# Fitting an antibody to a charged helical surface on a MarR-family regulator

This site on a MarR-family transcriptional regulator mixes charged helices, exposed loop backbone and small hydrophobic patches. An antibody must cover the nonpolar surface while replacing the hydrogen bonds that polar groups lose when water is displaced.

Target sequence: MGARTAGAPLEERWRDILSVHARTMCEIDRALHPHGLGASDFEVLDLLVTGAPDDGDRCRVQNLVGRVHLSQSALSRLIARLEKDGLVRRSMCAEDRRGVYVTPTSRGRELHAEILPLQRAALARTLGDDEGPRP

Starting antibody Fv: VH: QVQLQQSRAELARPGASVKMSCKASGYTFTDYYMQWVKQRPGQALEWIGYIIPYNGSTKNNQKFKDKATLTADKSSSTAYMQLSSLTSDDSAVYYCARGSVDWNYWGQGTTLTVSS VL: DIVLTQSPAILSVTPGDSVSLSCRASQSVDSVLHWYQQRSHESPRLLITYASKLQSGIPSRFSGNGSGTDFTLNINSVETEDFGMYFCQQVGDLPFTFGGGTKLEIK

Co-folded model of the target and the binder:
């Protein structure tokens, strides 16, 4: 008797991945909600603050799409929300009219620094294998 | 250097309203949340709420929802708290503090006395 | 609301003693637990964030540990300037709450 079918272990693994992702997002949202942020908002802010910029201190939105695993339209709406909240700033490339850059503001960097240990602790609680970031 | 200068002590009658201020200097006012805290003599601190000066958004402790109104004026780098319908229970020292998670700078406190 | 229970309420010691102050949360706050000192007639002073991160300018005789629901502030070799009130605070859940405090006083 092999596995119940060739697909049963894969389907269970897939559903486990979905379950871990859902719990993780829920825990991060719960941790960040008191401070006015969502889990996806922080994910983008975290990548912008900690990642290498593309040009000066700016990150090209098209390069960010692959890293955040969101559709281009979903990422655009999220960046607009972050900009409305003063956490990032968009700018345009004069040579490439569809070239949009994004940079964390000083407010975005300060809020990121305060929130980071909260988010890392939620990751540790749900993913299980590592200590989260220590304060 | 970061400084939060709170307004002077207040003496008020029951039923009145008072508006106290917290003037920030030494940093960019809109970069940080402003917290408000109540401390009655000999008692623990109570969180009232915070304001995000950048956009005026607030979160309030439900206990103070109808008591305290938080505002901010970006042009003067000043946060305000208005307390309404005062009672003797509102007699306390009120603090402002900067930060969302790490409240590392506090004002000197404003003492409110409510007496007939 | 998350209740933070501090013990003991009063701790009488001689300078040079080492002490531990307890803070217990009614439900898990992970490590999002801060410690403050408040001397008489002063505003609170942030000592420790995230249970164990010592703040800039705070003497190394202060330390903190714990996670979940049980937290400890340690003062190694108490100095005369250390007497006063100590509060724990959680900022992991709304409303943010403080403990009732421990008064550290000279014996």
């Amino acid at each position: 008797m092999g596995a119940r079918t060739a697909g049963a272990p894969l389907e269970e693994r897939w559903r486990d991945i979905l379950s871990v992702h859902a719990r993780t997002m829920c825990e991060i949202d719960r941790a960040l909600h008191p401070h006015g942020l969502g889990a996806s908002d922080f994910e983008v802010l975290d990548l912008l603050v900690t990642g290498a910029p593309d040009d000066g201190d700016r990150c090209r939105v098209q390069n960010l799409v692959g890293r955040v695993h969101l559709s281009q339209s979903a990422l655009s709406r999220l960046i607009a929300r972050l900009e409305k909240d003063g956490l990032v700033r968009r700018s345009m490339c004069a040579e490439d009219r569809r070239g949009v850059y994004v940079t964390p503001t000083s407010r975005g960097r300060e809020l990121h620094a305060e929130i980071l240990p909260l988010q890392r602790a939620a990751l540790a609680r749900t993913l299980g294998d590592d200590e989260g970031p220590r304060p | 250097q970061v400084q939060l200068q709170q307004s002077r002590a207040e003496l008020a009658r029951p039923g009145a309203s008072v508006k106290m201020s917290c003037k920030a200097s030494g940093y960019t006012f809109t970069d940080y949340y402003m917290q408000w805290v109540k401390q009655r003599p000999g008692q623990a601190l109570e969180w009232i709420g915070y304001i995000i000066p950048y956009n005026g958004s607030t979160k309030n402790n439900q206990k103070f929802k109808d008591k305290a109104t938080l505002t901010a004026d970006k042009s003067s780098s000043t946060a305000y708290m208005q307390l309404s319908s005062l009672t003797s229970d509102d007699s306390a020292v009120y603090y402002c503090a900067r930060g969302s998670v790490d409240w590392n700078y506090w004002g000197q406190g404003t003492t409110l006395t409510v007496s007939s | 609301d998350i209740v933070l229970t501090q013990s003991p309420a009063i701790l009488s010691v001689t300078p040079g003693d080492s002490v531990s102050l307890s803070c217990r949360a009614s439900q898990s706050v992970d490590s999002v637990l801060h410690w403050y000192q408040q001397r008489s007639h002063e505003s609170p002073r942030l000592l420790i964030t995230y249970a164990s991160k010592l703040q800039s300018g705070i003497p190394s005789r202060f330390s903190g540990n714990g996670s979940g629901t049980d937290f400890t502030l340690n003062i190694n070799s108490v100095e005369t300037e250390d007497f006063g009130m100590y509060f724990c605070q959680q900022v992991g859940d709304l409303p943010f709450t403080f403990g009732g405090g421990t008064k550290l006083e000279i014996k």

All structures and changes in binding described here were computed, and none was measured. Residues are numbered sequentially along each chain, without an antibody numbering scheme. Antibody residues are marked heavy or light, and all others belong to the target. Each round modified the best design so far, called the reference.

## Round 1: Heavy 54 and light 53

Changing heavy tyrosine 54 to leucine and light lysine 53 to arginine made predicted binding far weaker. Heavy Tyr54 had rested against Asp85, Gly86 and Arg107, whereas light Lys53 had no consistent partner.

The variant could not be placed reliably on the target and was discarded. Loss of the flat aromatic surface is a plausible cause, although the two substitutions were not separated.

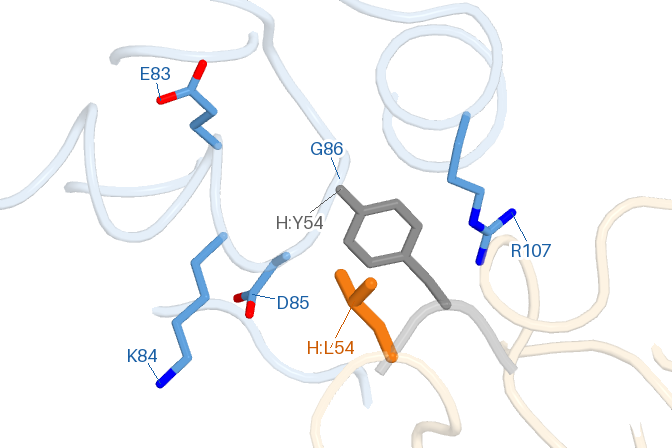
Heavy tyrosine 54 to leucine, with the old side chain gray, the new one orange and target residues, including Asp85, Gly86 and Arg107, blue. Dashes in these pictures mark polar contacts in a single prediction; the text follows the consensus of the predictions, so the two can differ.

## Round 2: Heavy 100 and light 30

Heavy serine 100 to leucine, paired with light aspartate 30 to lysine, was predicted to impair binding severely. Heavy Ser100 had hydrogen-bonded to His35 and Glu114 through its backbone, and to Glu114 through its hydroxyl. Light Asp30 had formed a salt bridge with Arg125.

No dependable complex emerged, so the reference stood. Leucine may have crowded a polar site, lysine may have repelled Arg125, or both.

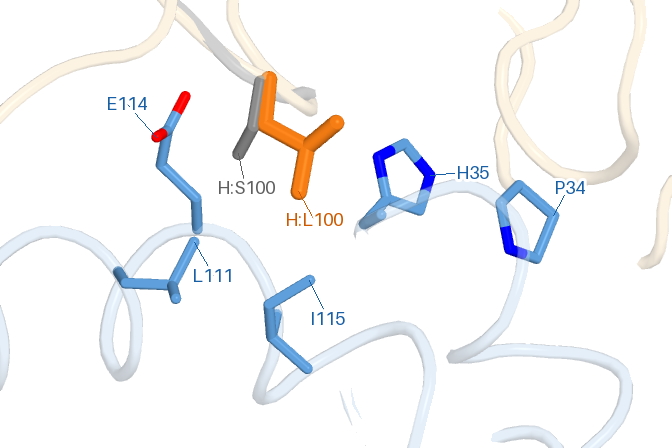
Heavy serine 100 to leucine, overlaid on the reference pose near His35, Leu111 and Glu114.

## Round 3: Heavy 102

Changing heavy aspartate 102 to leucine left predicted binding about the same. It removed a negative charge near Glu114 and preserved the backbone hydrogen bond to that residue. Elsewhere, light Val91 gained packing against His35, while heavy Lys59 lost its contact with Pro34. Relieving the apparent repulsion brought no net benefit, and the aspartate stayed.

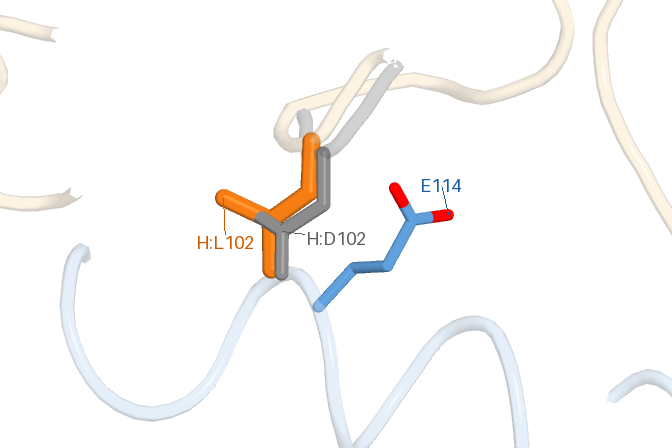
Heavy aspartate 102 to leucine beside Glu114.

## Round 4: Light 52

With light serine 52 changed to asparagine, the modelled interface was essentially unchanged. Neither residue engaged the target consistently, which probably explains why exchanging these small polar groups mattered little. The substitution was not kept.

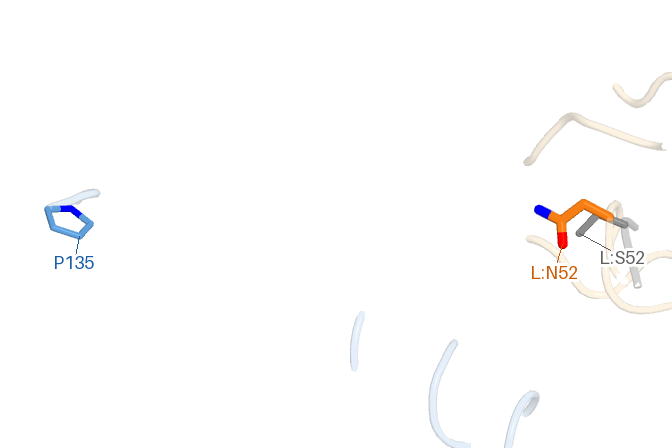
Light serine 52 to asparagine, shown with Pro135.

## Round 5: Heavy 99 and light 53

Heavy glycine 99 to alanine and light lysine 53 to tyrosine were together predicted to diminish binding greatly. Heavy Gly99 had only grazed Glu114, and light Lys53 had held no lasting contact.

The variant had no trustworthy binding geometry and was dropped. The old contacts do not explain this, though an added methyl group might have disturbed the heavy-chain loop that grips Glu114.

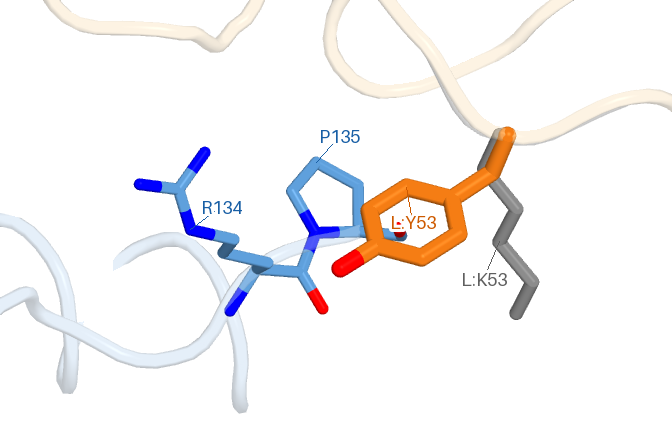
Light lysine 53 to tyrosine, superimposed on the reference pose with Arg134 and Pro135.

## Round 6: Light 30

The variant changing light aspartate 30 to histidine was predicted to bind more tightly and became the reference. Histidine still packed against Arg125, but a hydrogen bond replaced the salt bridge. Light Tyr50 also lost its hydrogen bond to the Glu114 backbone.

These contacts alone do not account for the gain. One possibility is that a largely neutral ring costs less to remove from water than a carboxylate, while still offering arginine a polar partner.

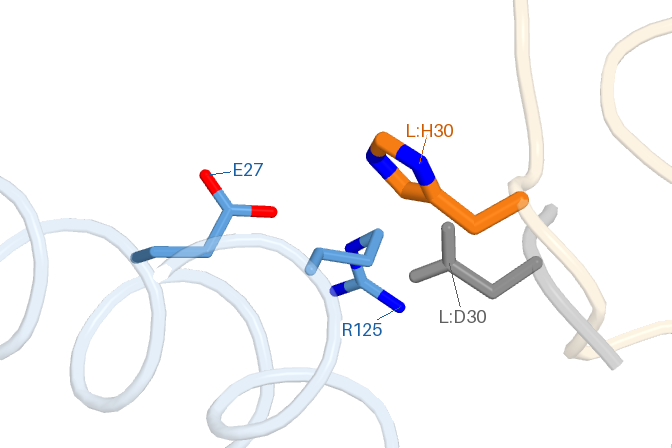
Light aspartate 30 to histidine, with Glu27 and Arg125.

## Round 7: Heavy 31

On changing heavy aspartate 31 to glutamine, the modelled interface deteriorated sharply. Aspartate had hydrogen-bonded to Ser106 and lain against Ser106 and Arg107. The glutamine variant found no convincing placement and was set aside. Its extra methylene may have pushed the polar group beyond the position that suits Ser106.

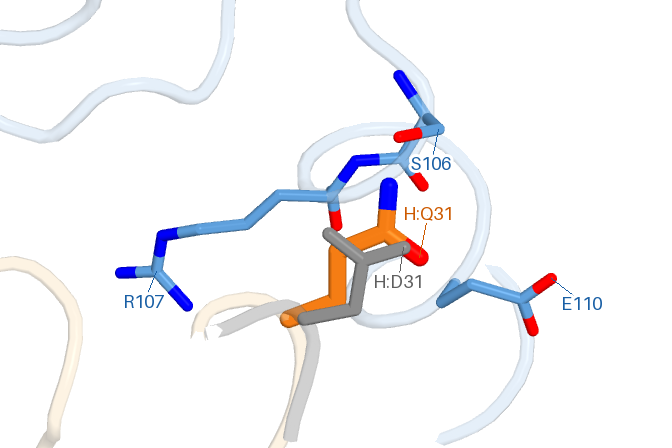
Heavy aspartate 31 to glutamine, overlaid on the reference pose beside Ser106, Arg107 and Glu110.

## Round 8: Light 31

Light serine 31 to glutamate made no appreciable difference to predicted binding. Where serine had lacked a stable partner, glutamate formed a salt bridge with Arg125, and light Val91 gained packing against His35.

The cost of desolvating and immobilizing a flexible, charged side chain may have cancelled the attraction. The reference kept its serine.

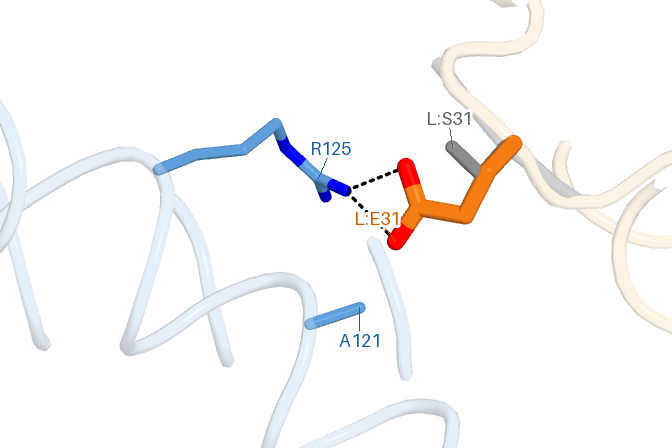
Light serine 31 to glutamate, with Ala121 and Arg125.

## Round 9: Heavy 31 and light 91

After heavy aspartate 31 was changed to asparagine and light valine 91 to leucine, predicted binding was much weaker. Heavy Asp31 had contacted Ser106 and Arg107, and the backbone of light Val91 had hydrogen-bonded to His35.

The new complex was too uncertain to interpret, so this round alone could not assign the loss to either substitution. The pair was rejected.

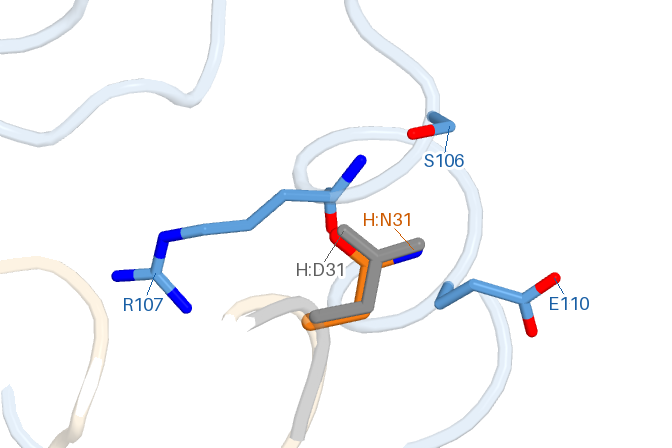
Heavy aspartate 31 to asparagine, placed on the reference pose near Ser106, Arg107 and Glu110.

## Round 10: Heavy 31 and heavy 33

Heavy aspartate 31 to asparagine, combined with heavy tyrosine 33 to histidine, was predicted to boost binding. Both joined light His30 in the reference.

Heavy Asn31 kept the hydrogen bond to Ser106, added one to Glu110 and packed against Arg107 and Glu110. An amide can donate a hydrogen bond to glutamate, which a charged aspartate cannot. Heavy His33 preserved the bond to the His35 backbone but gave up tyrosine's packing against His35 and Leu111. Meanwhile, light His30 gained a hydrogen bond to Arg30, and light Val91 settled against His35.

Neither substitution can take sole credit. Asparagine's acceptability here does suggest that light Leu91 was the likelier problem in round 9.

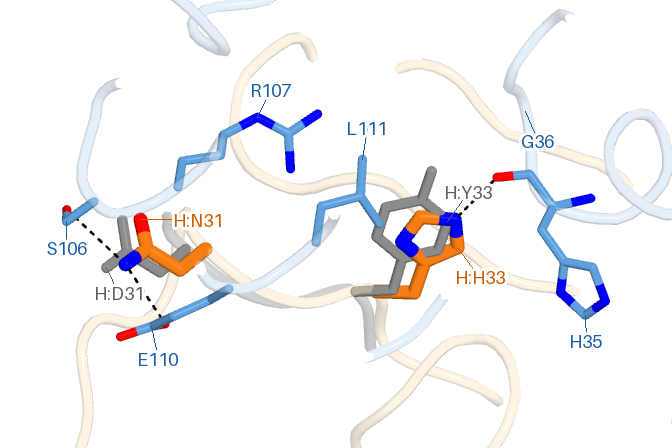
Heavy aspartate 31 to asparagine and tyrosine 33 to histidine, with His35, Ser106, Arg107, Glu110 and Leu111.

## Round 11: Heavy 100

With heavy serine 100 changed to threonine, the antibody was predicted to bind more weakly. Threonine retained the hydrogen bonds to His35 and Glu114 and added packing against Leu111, while heavy Asn55 gained a bond to Asp85. However, heavy Tyr50 lost its contacts with His35 and the Gly36 backbone, and light His30 lost its bond to Arg30.

Accommodating the extra methyl group may have shifted the surrounding interface. Serine was retained.

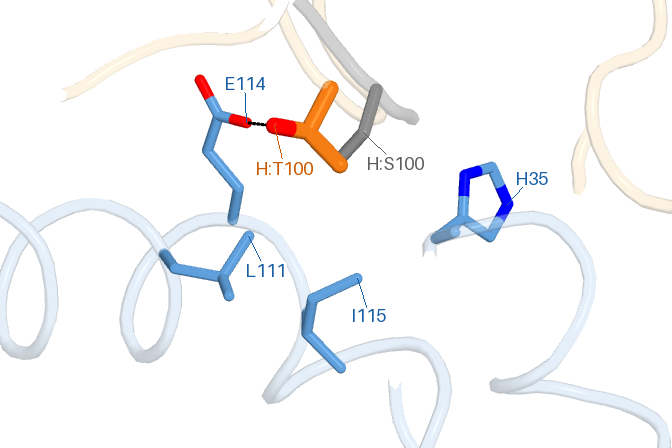
Heavy serine 100 to threonine among His35, Leu111, Glu114 and Ile115.

## Round 12: Heavy 31 and light 92

Reverting heavy asparagine 31 to aspartate while changing light glycine 92 to tyrosine left predicted binding roughly level. Heavy Asp31 bonded to Ser106 and the Arg107 backbone but no longer engaged Glu110. Light Gly92 had only brushed Arg30 and Pro34, whereas tyrosine hydrogen-bonded to Glu27 and lay against Arg30 and Ala31.

Heavy Tyr50 lost its packing against His35, and light His30 its bond to Arg30. Gains and losses may have balanced, and neither substitution was adopted.

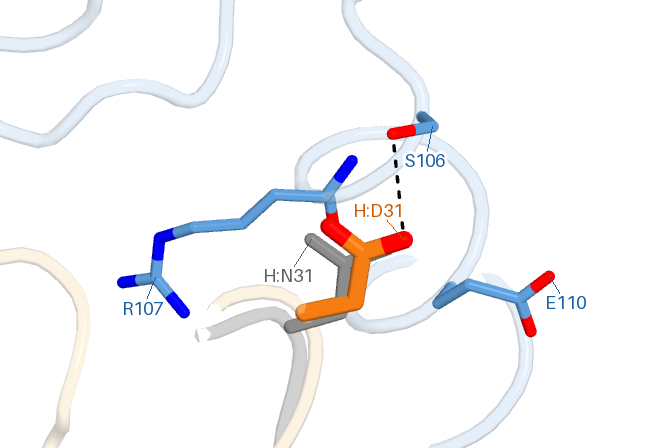
Heavy asparagine 31 to aspartate beside Ser106, Arg107 and Glu110.

## Round 13: Heavy 59 and light 50

Heavy lysine 59 to asparagine, together with light tyrosine 50 to glycine, was predicted to impair binding. Lysine had packed against Pro34, which asparagine scarcely reached. Glycine gave up the tyrosine's contacts with Pro117 and Leu118, including a hydrogen bond to the Leu118 backbone.

Heavy Val101 gained contact with Leu118, but heavy His33 and heavy Tyr50 lost interactions with the loop carrying His35 and Gly36. Both substitutions reduced coverage of nonpolar surface, so either could have contributed. The reference was unchanged.

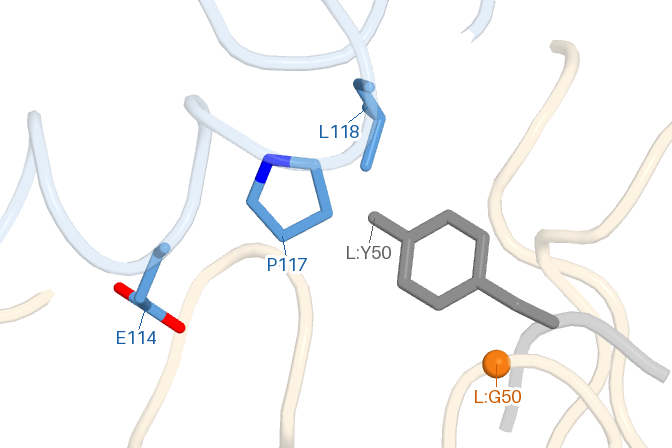
Light tyrosine 50 to glycine, with Glu114, Pro117 and Leu118.

## Round 14: Heavy 102

Heavy aspartate 102 to leucine, tried on the updated reference, again had little effect on predicted binding and was not kept. Both residues made the backbone hydrogen bond to Glu114, suggesting that the main chain does the work here.

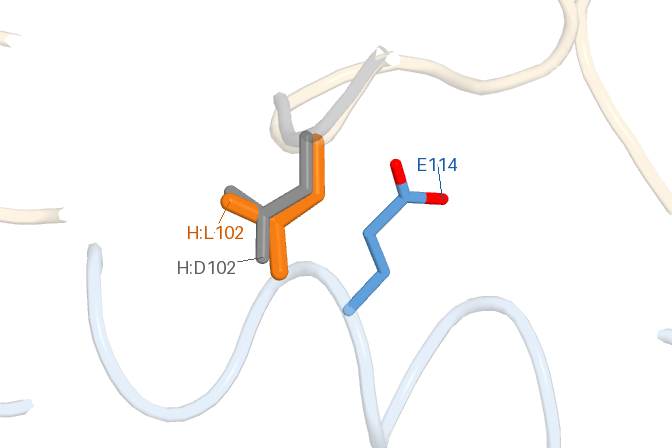
Heavy aspartate 102 to leucine next to Glu114.

## The resulting design

The best design overall came from round 10 and was predicted to bind more tightly than the starting antibody. It carried light aspartate 30 to histidine, heavy aspartate 31 to asparagine and heavy tyrosine 33 to histidine.

Final sequence: VH: QVQLQQSRAELARPGASVKMSCKASGYTFTNYHMQWVKQRPGQALEWIGYIIPYNGSTKNNQKFKDKATLTADKSSSTAYMQLSSLTSDDSAVYYCARGSVDWNYWGQGTTLTVSS VL: DIVLTQSPAILSVTPGDSVSLSCRASQSVHSVLHWYQQRSHESPRLLITYASKLQSGIPSRFSGNGSGTDFTLNINSVETEDFGMYFCQQVGDLPFTFGGGTKLEIK

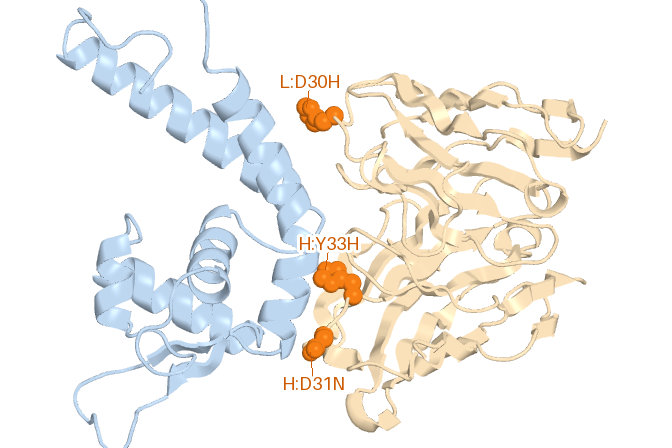
The final complex, with the target pale blue, the antibody pale orange and side chains that differ from the start as orange spheres.

## What this target wants from a binder

The predictions favor a polar core in which the backbone of heavy residues 100 to 102 holds Glu114, with a small serine at heavy 100 also engaging His35. Around it, aromatic rings cover the target: heavy Tyr50 and light Phe96 at Pro34 and His35, heavy Tyr32 at Glu110, heavy Tyr54 at Gly86 and Arg107, and light Tyr50 at Pro117 and Leu118.

At the charged edges, they favor histidine at light 30 and a short polar residue at heavy 31, notably asparagine paired with heavy His33. They argue against glutamine at heavy 31 and added bulk at heavy 100. Less certainly, because the evidence came from paired substitutions, they discourage removing heavy Tyr54 or light Tyr50, shortening heavy Lys59, enlarging heavy Gly99 or light Val91, and placing lysine at light 30. An extra salt bridge or a relieved repulsion was not by itself enough to strengthen predicted binding.